A minibinder against the small subunit of carbon-monoxide dehydrogenase

The starting design is a 65-residue minibinder that lays its third strand alongside a strand of the target, the small subunit of a bacterial carbon-monoxide dehydrogenase. Every structure here is computed rather than measured, as is every judgment of whether a mutation strengthens, weakens or preserves binding.

Target sequence: MVREIEFTLNGYHQKITVKPSEKLLDVLRDRLGITSAKYGCGKGECGACTVNLDGKTVRSCLMYAVEADGSVIETLEGFQRLGKKEIQEIYQKHNAFQCGFCAPGFIMSTDELLSQNPDPDEEEIKEALAGNLCRCTGYKNIFSAVKEMVEKRKGRES

Starting binder sequence: GPGVERFLRNLPKKDREVLEEYLRPQKDKVRSIERREEENGYIAYSFRDKNGEELLTIYIPKEDQ

The binder's Thr57 and Tyr59 form backbone hydrogen bonds with target Lys15 and His13. Nearby, binder Leu56 rests against target Ile16 and Leu32, while Ile58, Ile60 and Pro61 gather around target Tyr12. The binder's second helix and the following loop add contacts, with Tyr22 against target Leu9, Gln14 and Leu32, and Pro25 and Gln26 near target Arg31. Each design below is made from and compared with the reference, the best design so far, beginning with this one.

The first design changes Glu21 to Arg and Tyr59 to Leu, and should bind less tightly than the reference. Glu21, in the second helix, forms a salt bridge with target Arg81, and Tyr59 lies against target His13 and Lys15. The variant cannot be placed reliably on the target, so its contacts are unknown and neither mutation can be singled out.

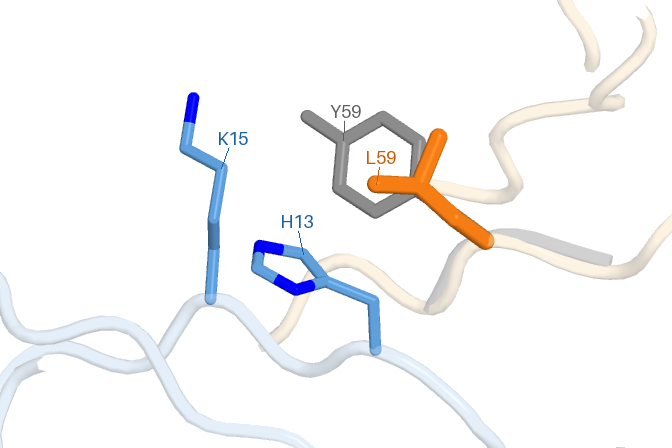
Tyr59 to Leu beside target His13 and Lys15, with the old side chain in gray, the new one in orange and target residues in blue. These views use one predicted model apiece and draw its polar contacts as dashes; a bond that most other predictions lack is treated as absent in the text.

According to the prediction, Thr57 to Asp with Tyr59 to Gln makes the binder worse at holding the target. Both positions pair with the target strand, and no dependable complex emerges after the change. Aspartate favors strands much less than threonine does, which may contribute, though the two mutations are not separated.

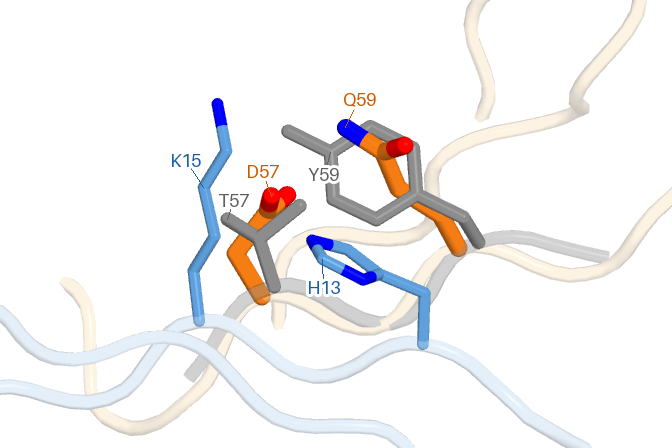
Tyr59 to Gln and Thr57 to Asp, with target His13 and Lys15.

Lys29 to Arg and Ile58 to Thr are evaluated together, and the computed call is strongly favorable. Binder position 29, in the loop, has no consistent contact before or after. On the strand, Ile58 leans on target Tyr12, whereas Thr58 lies against target Gln14 and hydrogen-bonds to it. Binder Tyr22 gives up its own bond to Gln14 and gains contact with Tyr12. A hydroxyl plausibly suits the glutamine's amide, but the gain belongs to the pair. Both mutations enter the reference.

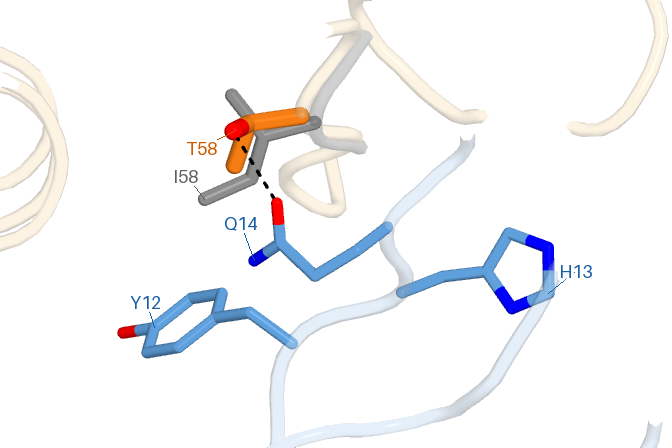
Ile58 to Thr, with target Tyr12, His13 and Gln14.

The variant with Tyr22 to Leu and Leu56 to Ile should bind much less tightly. Tyr22 hydrogen-bonds to the backbone of target Leu9 and touches Leu9, Tyr12, Gln14 and Leu32, while Leu56 touches target Gln14, Ile16 and Leu32. Each replacement keeps only Leu32. The binder's Glu21 also loses its salt bridge, and Thr58 no longer lies against Gln14, though it gains a bond to the target's His13 backbone. Thinner packing is a likely cause.

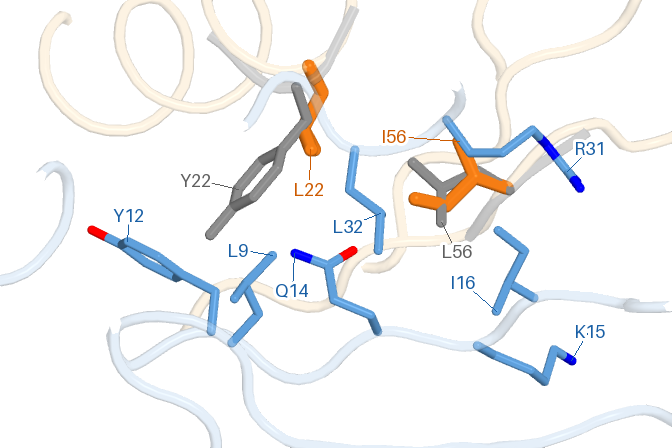
Tyr22 to Leu and Leu56 to Ile, with target residues including Leu9, Tyr12, Gln14, Ile16 and Leu32.

Changing Leu56 to Ile and Thr57 to Ile is predicted to make the binder far worse at holding the target. The modelled placement is too uncertain to show what becomes of their contacts with target Gln14, Lys15, Ile16 and Leu32. Ile56 is shared with the previous design, so its branch near the backbone may fit poorly here, but it is not tested alone.

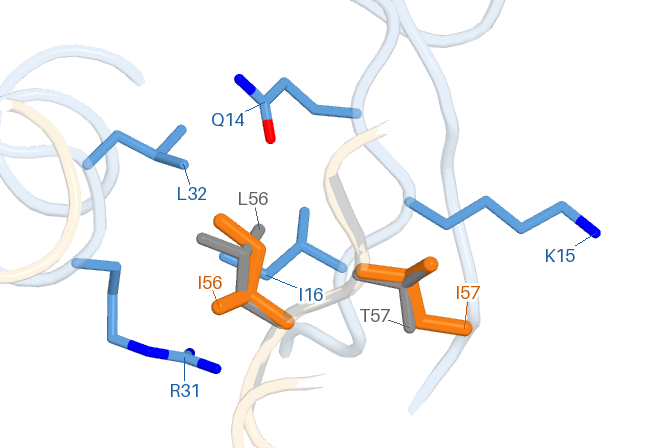
Leu56 to Ile and Thr57 to Ile, with target residues including Lys15, Ile16 and Leu32.

For Pro25 to Ala, the computed effect on binding is unfavorable. This loop proline sits against target Asp30, Arg31 and Gly33, at the end of a target helix, and alanine reaches only Arg31. Binder Tyr22 also leaves target Leu9 and Tyr12 and bonds to Gln14 again. The proline ring probably supplies both contact surface and a stiffer loop.

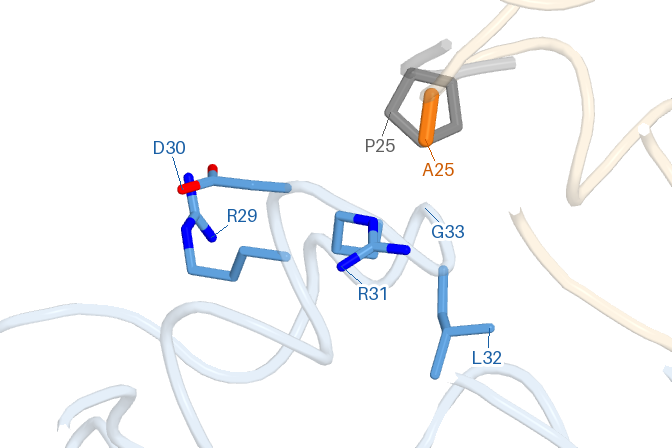
Pro25 to Ala, with target Asp30, Arg31 and Gly33 among the residues drawn.

The Tyr59 to Glu variant should bind about as well as the reference. Glutamate keeps the backbone bond and the contact with target His13 and adds a salt bridge to target Lys15, while binder Thr57 loses its side-on contact with that lysine. The new charge pair may simply offset what is lost. Tyr59 stays.

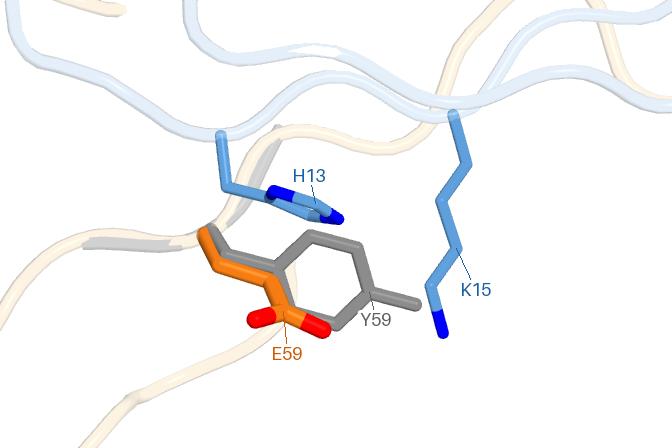
Tyr59 to Glu, with target His13 and Lys15.

According to the prediction, Val18 to Met with Thr57 to Asp greatly weakens the binder's hold. Val18, in the second helix, touches target Tyr12, and Thr57 pairs with target Lys15. The variant has no trustworthy bound position. Asp57 again accompanies a loss despite the opposite charge of Lys15, although the longer methionine could also be responsible.

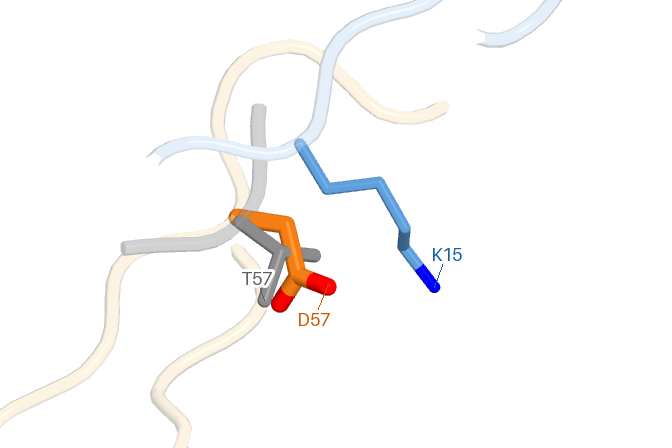
Thr57 to Asp near target Lys15, with the variant laid onto the earlier design's pose.

The computed call on Leu55 to Phe is strongly unfavorable. Leu55, on the third strand, hydrogen-bonds through its backbone to target Arg31. Phe55 loses that bond and pairs with the backbone of target Thr17 instead. The bulkier ring may shift this end of the strand, but the exchange of bonds hardly explains so large a loss.

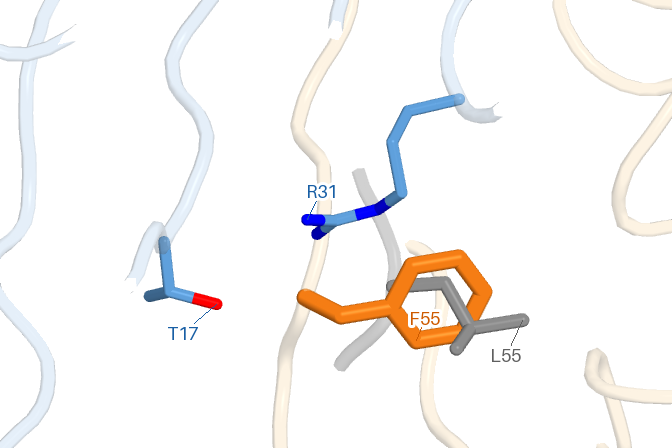
Leu55 to Phe, with target Thr17 and Arg31.

The Leu56 to Asp variant should bind far less tightly than the reference. Leucine covers the nonpolar side chains of target Ile16 and Leu32, and with aspartate no credible complex is found. Burying a carboxylate against that patch would strip it of water without offering a partner charge, which is the likely difficulty.

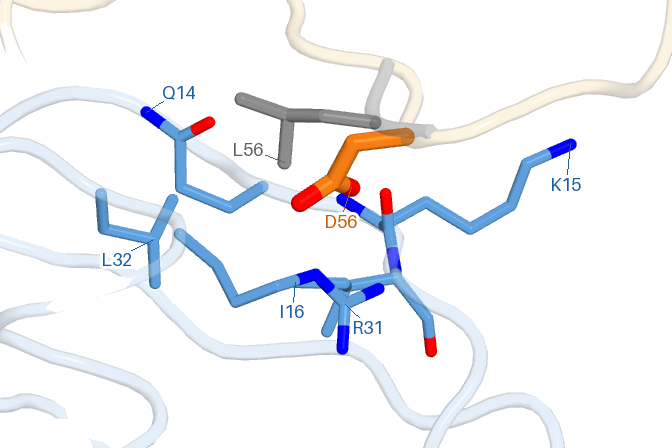
Leu56 to Asp near target Gln14, Ile16 and Leu32, with the variant laid onto the earlier design's pose.

Thr58 to Val is predicted to leave the binder worse at holding the target. Valine has nearly the shape of threonine but no hydroxyl, so the hydrogen bond to target Gln14 disappears and the residue only grazes Tyr12, His13 and Gln14. Binder Tyr22 returns to bonding Gln14 and leaves target Leu9 and Tyr12, while Tyr59 gains contact with target Lys15. This single mutation supports the inference that the hydroxyl at 58 matters.

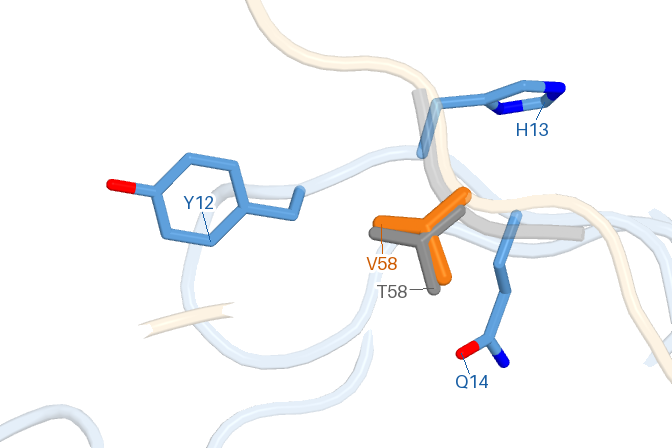
Thr58 to Val, with target Tyr12, His13 and Gln14.

Glu21 to Arg and Tyr22 to Pro together receive a favorable prediction. Position 21 trades its salt bridge with target Arg81 for a hydrogen bond to the backbone of target Gly33 and contacts with Gly33 and Glu77. Pro22 retains only target Leu32 from the tyrosine's broad footprint. Binder Arg24 loses its bond to Gly33, and Pro25 its contact with target Arg31. Arginine suits a backbone carbonyl and an acidic neighbor, which may outweigh these losses, but neither mutation is isolated. Both are carried forward.

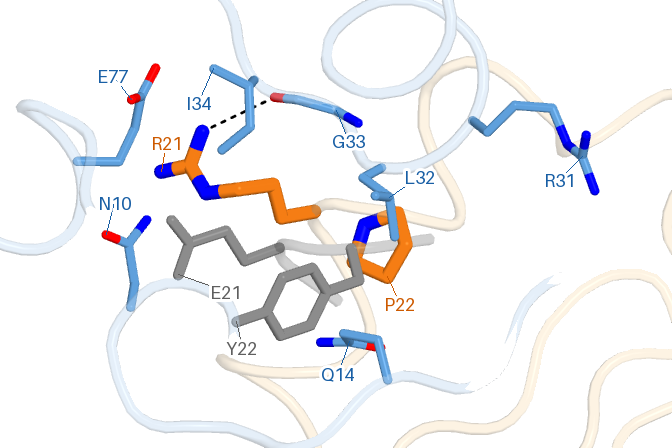
Tyr22 to Pro and Glu21 to Arg, with target residues including Gln14, Leu32, Gly33 and Glu77.

Tyr59 to Glu, now made on this reference, should bind much less tightly. The tyrosine pairs with and rests on target His13, but the glutamate variant settles into no reliable position. The same mutation was neutral with Glu21 and Tyr22 present, so its effect evidently depends on the rest of the binder. The contacts do not show why.

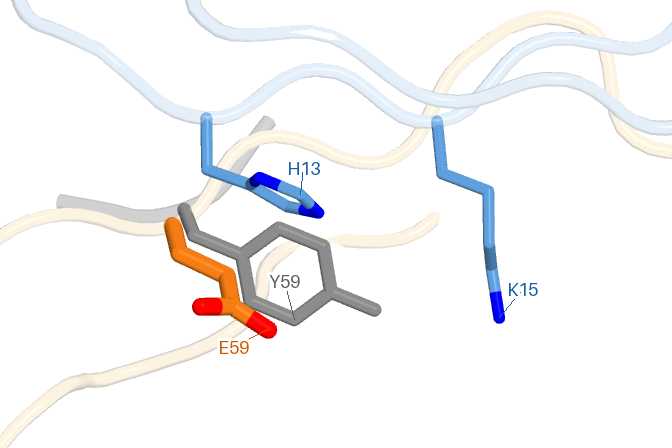
Tyr59 to Glu on the binder carrying Arg21 and Pro22, with target His13 and Lys15.

According to the prediction, Arg21 to Gln with Pro61 to Ala loosens the binder's hold. Gln21 still touches target Gly33 but loses the hydrogen bond and the reach to target Glu77. Ala61 has no lasting contact where proline lay against target Tyr12. With both ends of the interface trimmed, either mutation could account for the loss.

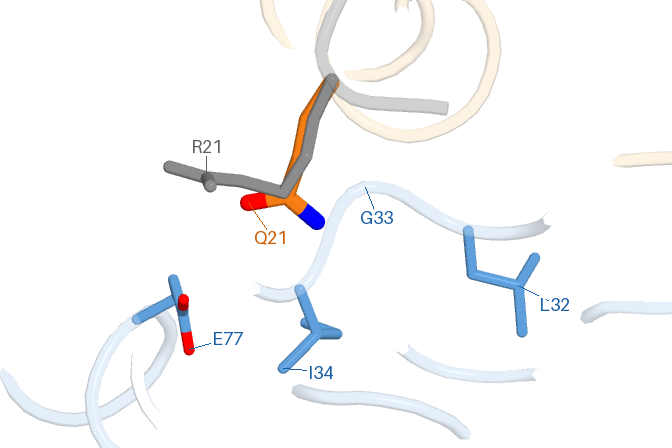
Arg21 to Gln, with target Leu32, Gly33, Ile34 and Glu77.

Tyr59 to Gly is computed to be unfavorable for binding. The backbone bond to target His13 survives, but no side chain remains to cover the histidine. Binder Gln26 also loses a hydrogen bond to target Arg31, and Leu56 its contact with target Leu32. Glycine's flexibility may loosen the strand as well as removing surface.

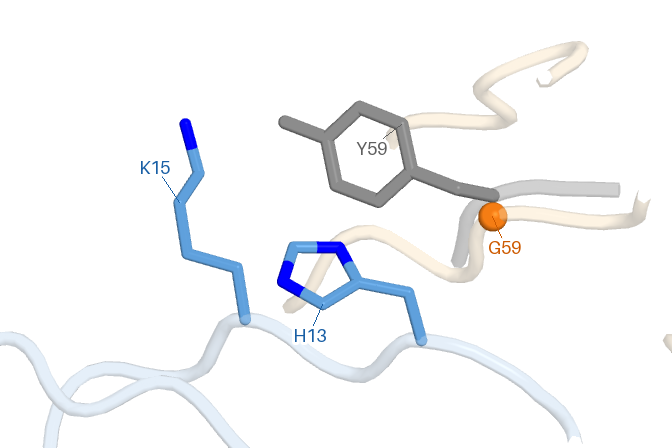
Tyr59 to Gly, with target His13 and Lys15.

The Tyr59 to Phe variant should bind about as well as the reference. Phenylalanine preserves both the backbone bond and the contact with target His13, suggesting that the ring is sufficient and the hydroxyl adds little. The reference keeps its tyrosine.

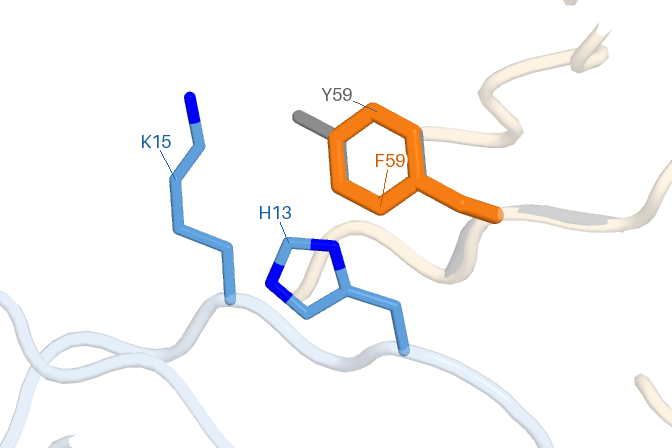
Tyr59 to Phe, with target His13 and Lys15.

Leu56 to Ala makes the binder worse at holding the target, by prediction. Alanine still touches target Ile16 but falls short of Leu32. Binder Pro25 regains contact with target Arg31, and Leu55 gains a backbone bond to target Thr17, yet these apparently do not make up for the partly uncovered nonpolar patch.

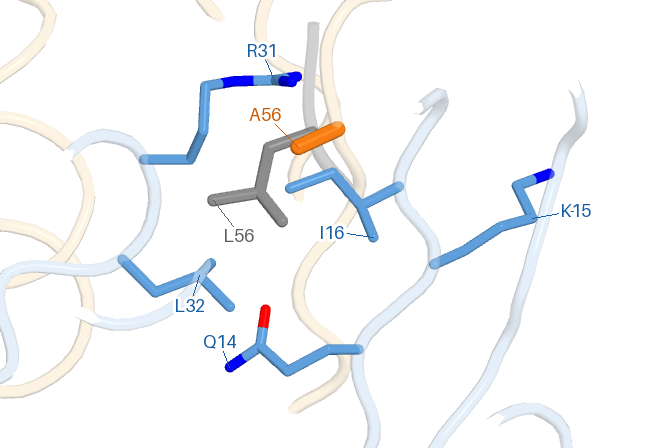
Leu56 to Ala, with target Ile16 and Leu32 among the residues drawn.

For Gln26 to Met, the computed call is favorable. The loop glutamine hydrogen-bonds to both the backbone and the side chain of target Arg31, whereas methionine simply lies against that residue. The contacts alone do not explain the gain. Possibly the bonds were worth little in competition with water, and methionine better suits the arginine's hydrocarbon stem. Met26 joins the reference.

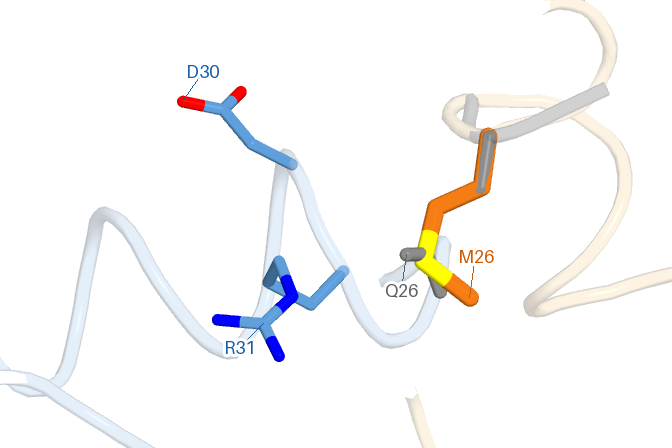
Gln26 to Met, with target Asp30 and Arg31.

This is the best design overall. It carries Glu21 to Arg, Tyr22 to Pro, Gln26 to Met, Lys29 to Arg and Ile58 to Thr, and is predicted to bind far better than the start, with a confidently modelled interface.

Final binder sequence: GPGVERFLRNLPKKDREVLERPLRPMKDRVRSIERREEENGYIAYSFRDKNGEELLTTYIPKEDQ

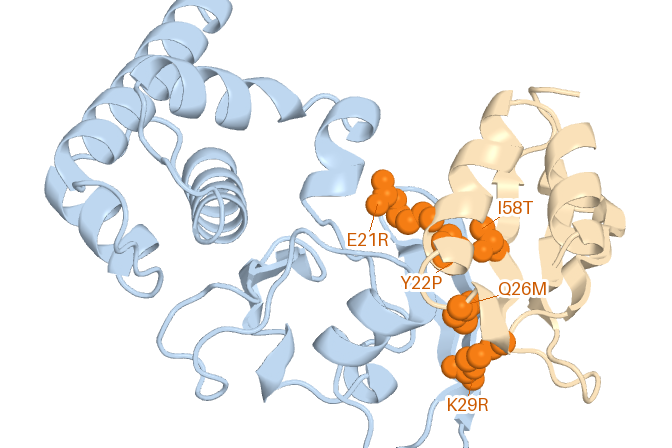
The whole final complex, with the target in pale blue, the binder in pale orange and side chains that differ from the start as orange spheres.

The predictions favor a binder that pairs its strand with target His13 and Lys15 and gives each neighboring patch a suitable side chain. On that strand they favor leucine at 56 to cover target Ile16 and Leu32, threonine at 58 to bond with target Gln14, and an aromatic ring at 59 over target His13. Leu55 and Thr57 are best kept, along with Val18, Ile60 and Pro61 around target Tyr12, although of these only Leu55 was changed alone. Around target Asp30 to Gly33, they favor proline at 25, methionine at 26, and the pair of Arg21 and Pro22, with the arginine reaching toward target Glu77.

The predictions argue against a charged or small residue at binder position 56, phenylalanine at 55, alanine at 25, valine at 58, and glycine at 59. Glutamate at 59 is neutral at best and costly alongside Arg21 and Pro22. Ile56 and Asp57 also deserve caution, since every design containing either is predicted to bind less well, though always with a second mutation present.